Student: An arginine on a helix of the target, 7,8-dihydroneopterin aldolase from Legionellales, is cradled by the backbone of a nanobody loop. What surrounds it?

The target is: MDTLSIHQLKLMTLIGINPDERINPQMLTMDIVMQYDASHAIHSDDINHAINYANVTSAIEQLTQTTHFNLIEALAERTCELLLTKFPIGSITLTINKQPVDMPNIDHVSIAITRTCSVPIL

The starting nanobody is: QVQLQESGGGLVQAGGSLRLSCAASGRNFVVAEMGWFRQAPGKEREFVTAIRFSRGTTNYADSVKGRFTISRDNAKNTAYLQMNSLKPEDTAVYYCAGLILDLSSIEPDEIYWGQGTQVTVSS

Modelled complex:
């Protein structure tokens, strides 16, 4: 298994439960660590057999533009589900950082989750 | 709203071949899997084959292994079923099924069904 990582992906989205947070976008950052089998891409030198990080970031941006979440935990879960569905990824560790409103003594809060590819359902 | 459009059925003599297609169309979706189920008159709908779009891994019912081949084109959100060495017992309505992630919803993946395509294999 090989690792492709995206570090500090910046996203503007509605996030949080406070009334102001429901209407004012906030910046989040994501770290995305993807484990996959790169052997087929390496031998073919074909992007269609690799994970294209530009397509990963575009998919995440599309998700945050079409659906807004209250909790960073929910955003993290749905992001992992999306990436495992769209890309040939074996395992993802996703970290989301958010600066909490109304908590001046905290720089960031974070959620980090790890998810693995699920068995096909059909 | 996502829709599955099927094509490619028809009448063929035993030993013949047919190719089915199923295309997903709509906005803000990702295809996780596509496959076919079939239903013969008086029988329950049964699994035929499926393919995972991300990896291309396949699953086949025992009754069709070696004769049917499923493939997909990720860019077109389309699956194809090549049916070779057809037998009269393959006669059925074939339904495309898609496991599709709707990006505009927080709900889990849903199974979408095509309209059905008649396949008739004569002796």
């Amino acid at each position: 298994m090989d690792t492709l990582s995206i570090h500090q992906l910046k996203l503007m989205t509605l996030i949080g439960i406070n009334p102001d947070e429901r209407i004012n976008p906030q910046m989040l950052t994501m770290d995305i660590v993807m484990q996959y089998d790169a052997s087929h891409a390496i031998h073919s030198d074909d992007i269609n057999h690799a994970i294209n990080y530009a397509n990963v970031t575009s998919a995440i941006e599309q998700l945050t533009q079409t659906t807004h979440f209250n909790l960073i935990e929910a955003l993290a879960e749905r992001t992992c589900e999306l990436l495992l569905t769209k890309f040939p990824i074996g395992s993802i560790t996703l970290t989301i950082n958010k600066q909490p409103v109304d908590m001046p003594n905290i720089d960031h809060v974070s959620i980090a989750i790890t998810r693995t590819c699920s068995v096909p359902i059909l | 709203q996502v829709q599955l459009q099927e094509s490619g059925g028809g009448l063929v003599q035993a030993g013949g071949s047919l190719r089915l297609s199923c295309a997903a169309s709509g906005r803000n979706f990702v295809v996780a899997e596509m496959g076919w189920f079939r239903q013969a008159p008086g029988k329950e709908r049964e699994f035929v084959t499926a393919i995972r779009f991300s990896r291309g891994t396949t699953n086949y019912a025992d009754s069709v292994k070696g004769r049917f081949t499923i493939s997909r084109d990720n860019a077109k959100n389309t699956a194809y079923l090549q049916m070779n060495s057809l037998k009269p017992e393959d006669t059925a309505v074939y339904y495309c099924a898609g496991l599709i992630l709707d990006l505009s919803s927080i709900e889990p993946d849903e199974i979408y069904w095509g309209q059905g395509t008649q396949v008739t294999v004569s002796s």

Tutor: That is target Arg78, hydrogen-bonded to the binder's CDR3 backbone. The site also includes helical residues such as Gln62 and Thr85, a loop bearing Phe87 and Pro88, and a hydrophobic tail ending at Leu122. Numbering runs sequentially along each chain, without an antibody scheme. Every structure and binding outcome here is computed, and none is measured.

Student: What does serine 54 to proline do in the binder's CDR2?

Tutor: Predicted binding is greatly reduced. Ser54 rests against target Phe87, while the proline candidate has no reliable placement. Proline may restrict the loop's shape.

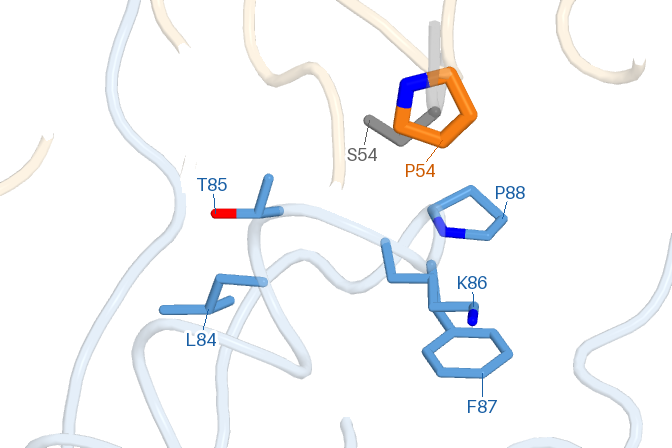
Serine 54 to proline near target Phe87 and Pro88, with the old side chain gray, the new one orange and target residues blue. Throughout, dashed lines are the polar contacts of just the one model drawn; the text follows the consensus of the predictions, so the two can differ.

Student: And alanine 32 to threonine, glutamate 33 to leucine and serine 104 to lysine?

Tutor: They are strongly disfavored by the calculation, and no dependable complex emerges. Ala32 and Ser104 only graze the target, but Glu33 in CDR1 hydrogen-bonds to its tail backbone. Leucine's side chain cannot, making it a suspect, though the replacements are not separated.

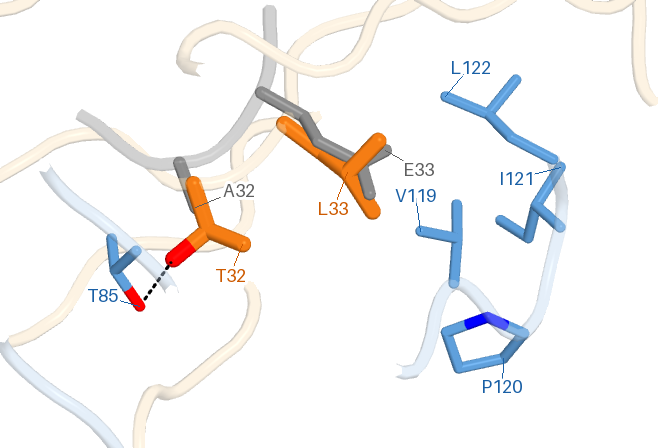
Glutamate 33 to leucine and alanine 32 to threonine, with target Thr85, Ile121 and Leu122.

Student: What about serine 54 to threonine?

Tutor: Predicted binding is essentially unchanged. Threonine still meets target Phe87, adds Lys86 and Pro88, and bonds to the Thr85 backbone. These extra contacts bring no evident benefit, so the starting design stays.

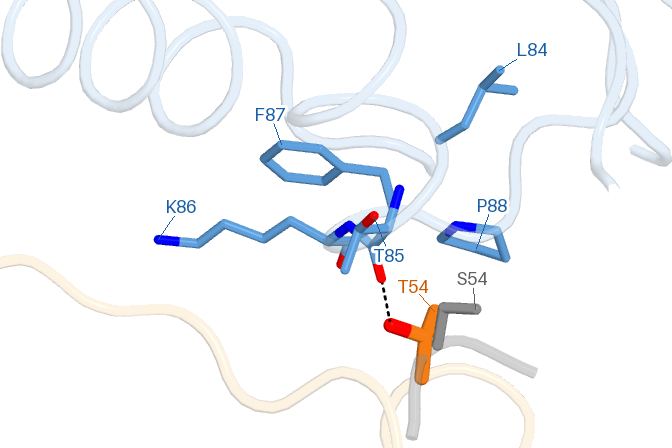
Serine 54 to threonine beside target Thr85 through Pro88.

Student: Glutamate 107 to glutamine, in CDR3?

Tutor: This is expected to help, and it gives the best design so far. Both residues bond to target Arg78 through their backbone, so the contacts do not explain the gain.

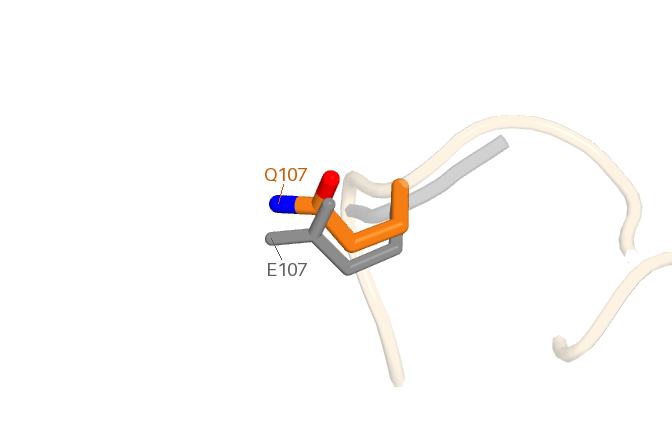
Glutamate 107 to glutamine, with no target residue close enough to draw.

Student: Suppose we add glutamate 33 to aspartate, proline 108 to glycine and aspartate 109 to proline?

Tutor: Computed binding goes up, and all three are kept. The shorter Asp33 still holds target Leu122 but gives up Pro120 and Ile121. Position 108 remains peripheral, while Pro109 removes a negative charge near target Glu81. Less repulsion is plausible, but no single replacement can take the credit.

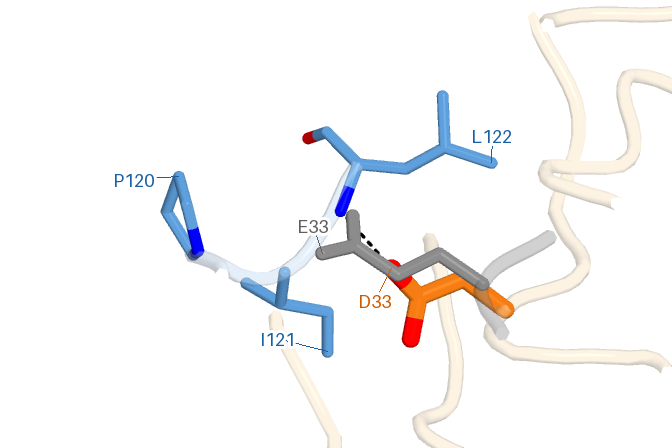
Glutamate 33 to aspartate beside target Pro120, Ile121 and Leu122.

Student: How do isoleucine 51 to valine, arginine 55 to lysine and threonine 57 to aspartate fare in CDR2?

Tutor: The calculation shows no real preference, so they are not adopted. Positions 51 and 57 lose only glancing contact with target Ile121. Lys55 drops arginine's bond to the target's Ile89 backbone but still lies against Pro88, suggesting that another long side chain can serve.

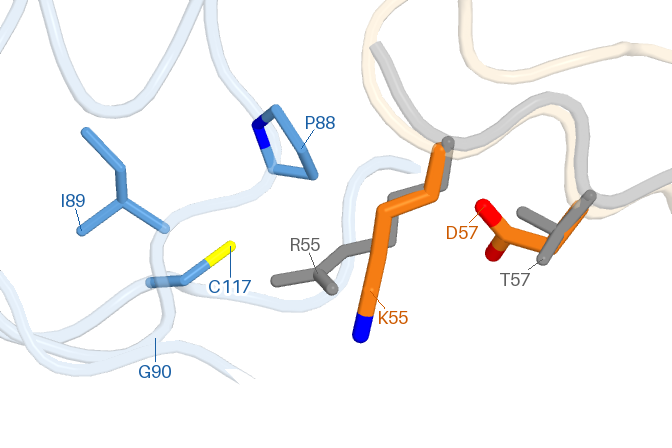
Arginine 55 to lysine and threonine 57 to aspartate, near target Pro88 and Ile89.

Student: Leucine 103 to tyrosine, in CDR3?

Tutor: That is expected to hurt. Tyrosine keeps leucine's contact with target Gln62 and its backbone bond to Thr67, and also reaches Thr66 and Leu82. The bulky ring may fit less comfortably despite touching more. Leucine stays.

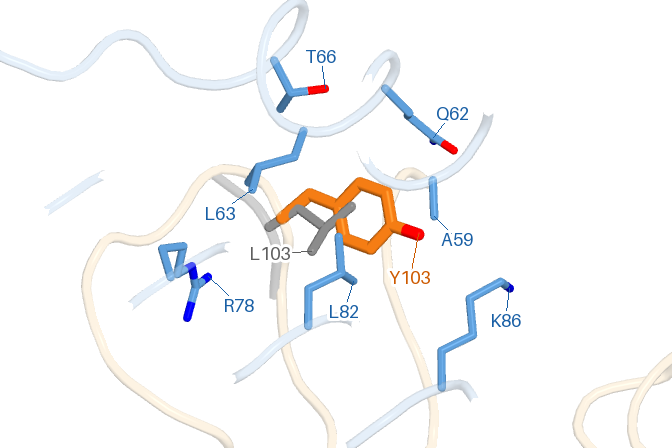
Leucine 103 to tyrosine among target Gln62, Thr66 and Leu82.

Student: Alanine 50 to threonine, in CDR2?

Tutor: Predicted binding is improved, and Thr50 joins the best design so far. Either residue touches target Leu122, but now binder Ala97 meets it too, Leu99 meets target Pro120, and Ser54 reaches target Pro88. Binder Arg55 loses its bond to the Ile89 backbone. The larger, branched side chain may help settle the tail against the binder.

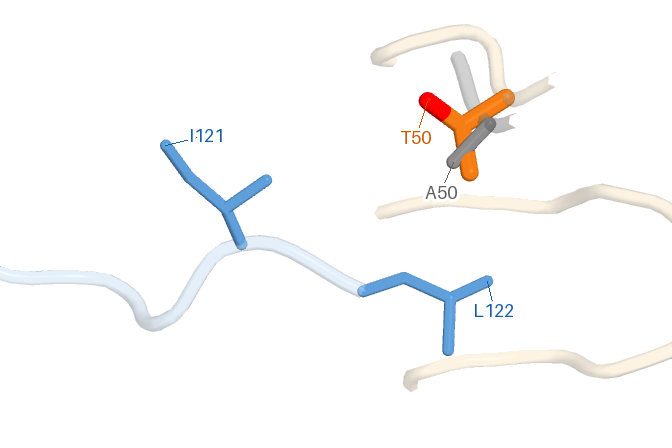
Alanine 50 to threonine beside target Ile121 and Leu122.

Student: What happens with glycine 108 to lysine, in CDR3?

Tutor: Computed binding goes down, so glycine remains. It skims target Arg78 and Glu81, whereas lysine skims only Glu81. A positive charge near Arg78 could be unwelcome, but such faint contacts settle little.

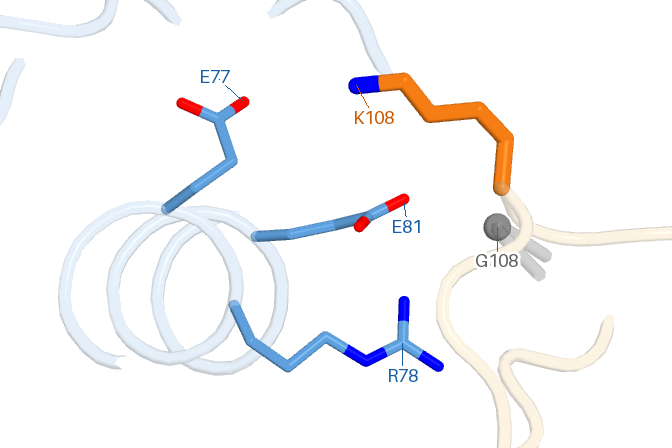
Glycine 108 to lysine near target Glu77, Arg78 and Glu81.

Student: And arginine 52 to lysine, alanine 97 to proline and leucine 103 to glycine?

Tutor: That combination is expected to hurt badly, and it yields no trustworthy pose. Beforehand, binder Arg52 lies against target Val119 and bonds to the Pro120 backbone, Ala97 touches target Leu122, and Leu103 touches target Gln62. Both ends of the interface may be disturbed, but the blame cannot be divided.

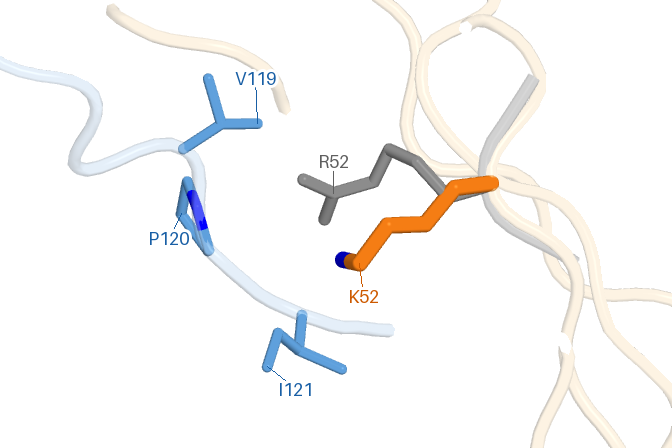
Arginine 52 to lysine, laid onto the earlier design's pose, with target Val119, Pro120 and Ile121.

Student: What about glycine 108 to proline, the starting residue?

Tutor: Computed binding holds about level, and Gly108 stays. Both residues brush target Arg78 and Glu81, and binder Leu103 gains contact with target Thr66. This suggests glycine contributes little to the earlier triple replacement.

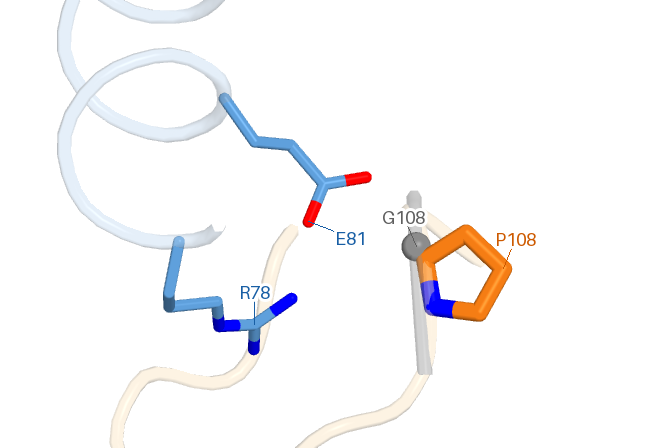
Glycine 108 to proline near target Arg78 and Glu81.

Student: Asparagine 28 to serine, in CDR1?

Tutor: It is neither favored nor disfavored, so asparagine is retained. Serine preserves the packing and hydrogen bond with target Thr66 but loses the bond to Gln62, which therefore looks dispensable.

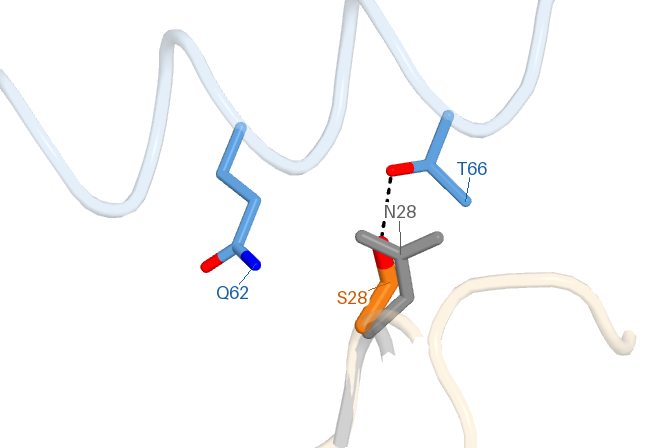
Asparagine 28 to serine beside target Gln62 and Thr66.

Student: And the reversal, glutamine 107 to glutamate?

Tutor: Predicted binding is about the same. The backbone bond to target Arg78 persists either way. Gln107 is kept, although its earlier advantage does not show in this background.

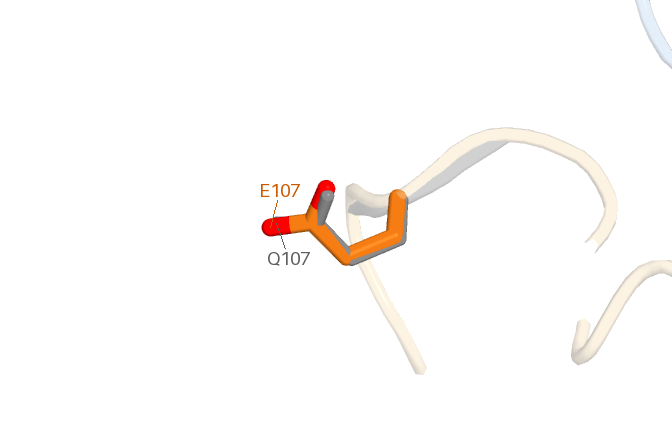
Glutamine 107 to glutamate, with no target residue near enough to show.

Student: Alanine 97 to glycine, at the base of CDR3?

Tutor: Little change is expected, and alanine stays. Losing the methyl group loosens contact with target Leu122, but binder Phe37 now meets that leucine, perhaps compensating.

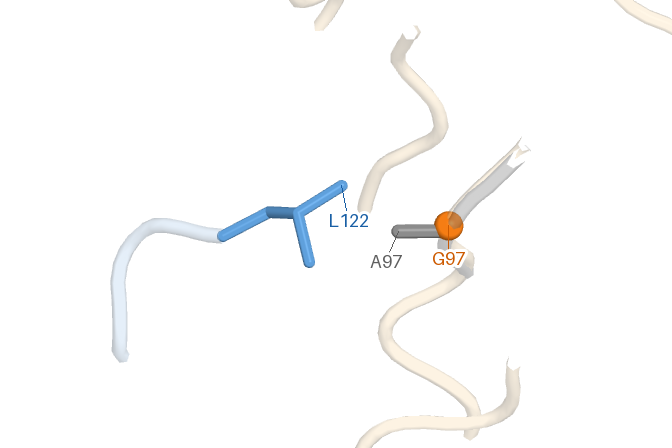
Alanine 97 to glycine beside target Leu122.

Student: How does leucine 103 to methionine fare?

Tutor: The calculation disfavors it. Methionine lies against target Arg78 and Leu82, abandoning Gln62 and the backbone bond to Thr67. Binder Asn28 and Leu101 lose contacts too. Taken with tyrosine, this suggests that leucine's compact, branched shape matters beyond hydrophobicity, and it is retained.

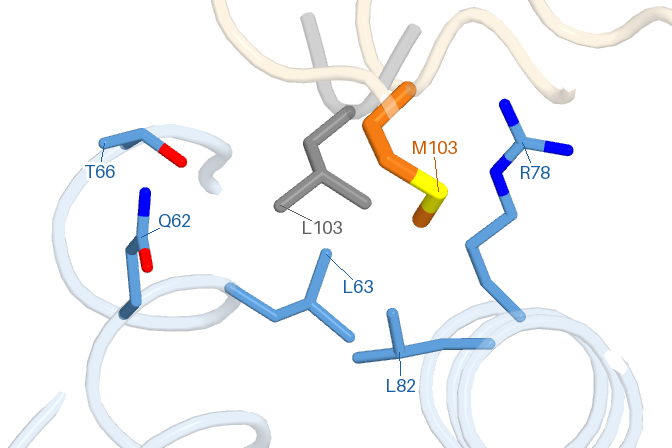
Leucine 103 to methionine among target Gln62, Arg78 and Leu82.

Student: Proline 109 to arginine, in CDR3?

Tutor: Predicted binding is reduced, so proline stays. Where proline hardly reaches the target, arginine bonds to Ser118, rests on Thr85 and bonds through its backbone to Glu81. Other contacts appear too, but binder Asp33 and Asn28 lose bonds to target Leu122 and Thr66, respectively, and Arg52 leaves target Val119. Those losses may outweigh the gains.

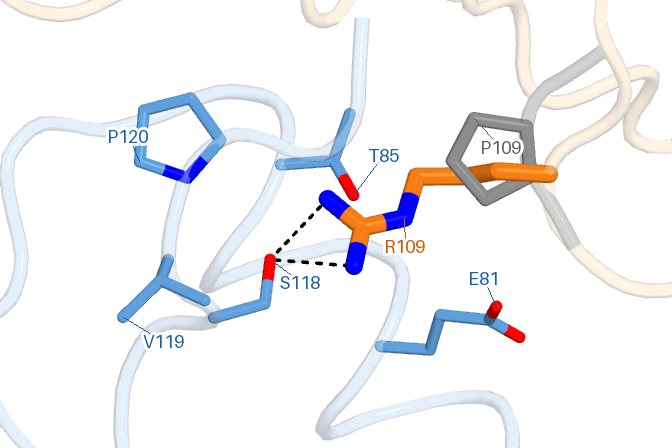
Proline 109 to arginine near target Glu81, Thr85 and Ser118.

Student: Arginine 55 to glycine?

Tutor: Computed binding goes down sharply, and arginine is kept. Glycine has no side chain to lay against target Pro88. Contacts also shift in CDR1, where Asn28 loosens its hold and Val30 trades target Thr85 for Leu82. A long side chain at 55 may brace the whole arrangement.

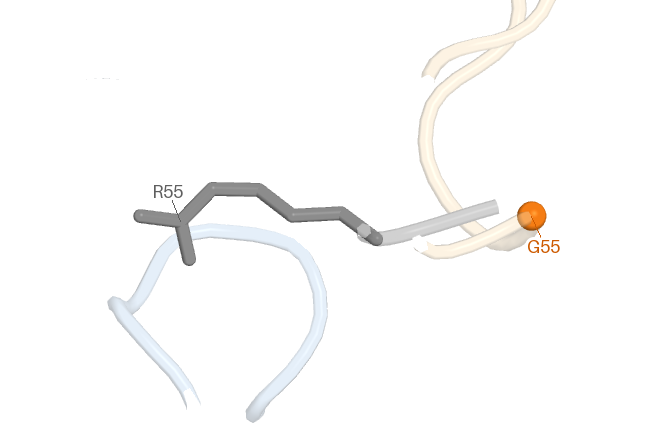
Arginine 55 to glycine, with the old binder laid onto the new pose and no target residue close enough to draw.

Student: And threonine 50 to alanine, arginine 55 to glycine and glutamine 107 to glutamate together?

Tutor: This candidate is heavily disfavored, with no credible placement. The old residues contact target Leu122, Pro88 and Arg78, respectively. Gly55 could account for the drop, given its effect alone, though the others may contribute.

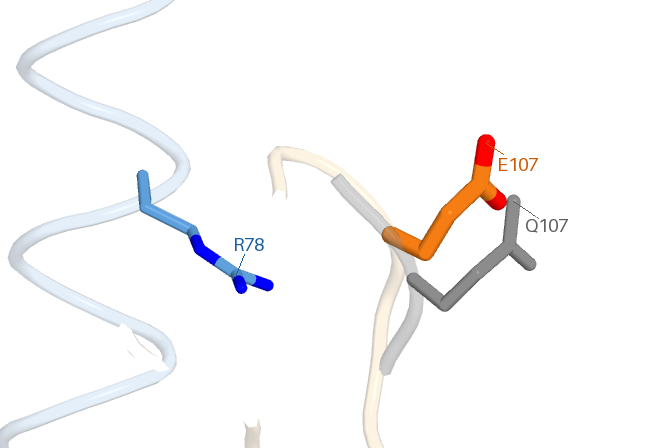
Glutamine 107 to glutamate with target Arg78.

Student: Which design comes out best overall?

Tutor: The one carrying Asp33, Thr50, Gln107, Gly108 and Pro109. Its predicted binding is greatly improved over the start, and its interface is modelled with confidence.

Its sequence is: QVQLQESGGGLVQAGGSLRLSCAASGRNFVVADMGWFRQAPGKEREFVTTIRFSRGTTNYADSVKGRFTISRDNAKNTAYLQMNSLKPEDTAVYYCAGLILDLSSIQGPEIYWGQGTQVTVSS

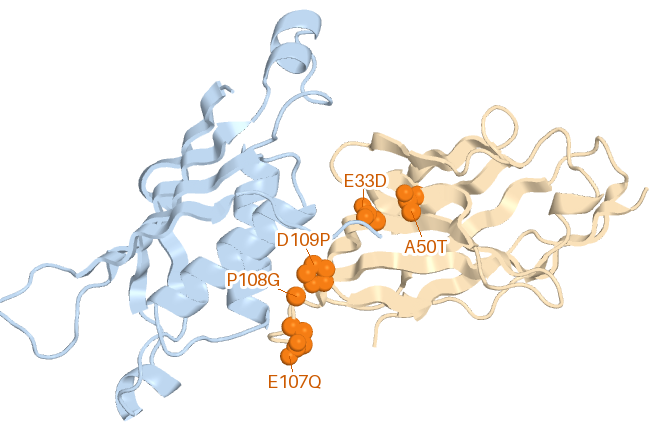
The whole final complex, with the target pale blue, the binder pale orange and side chains that differ from the start as orange spheres.

Student: So what does this target want from a binder?

Tutor: The predictions favor enclosing its hydrophobic tail. Binder Thr50, Ala97, Leu99 and Ile111 surround target Leu122, while the polar side chains of Asp33 and Arg52 bond to the tail's backbone. Against target Phe87 and Pro88, they favor serine or threonine at binder position 54 and a long side chain at 55, arginine or possibly lysine.

Along the helices, the favored design uses nonpolar Val30 and Leu101, leucine in particular at 103, and the backbone of residues 102, 105 and 107 to hold target Arg78. Asparagine or serine at 28 supplies a bond to target Thr66.

The predictions argue against proline at 54, glycine at 55, tyrosine or methionine at 103, lysine at 108 and arginine at 109, and more tentatively against an acid near target Glu81. They do not reliably reward extra contacts, especially when existing ones are lost in exchange.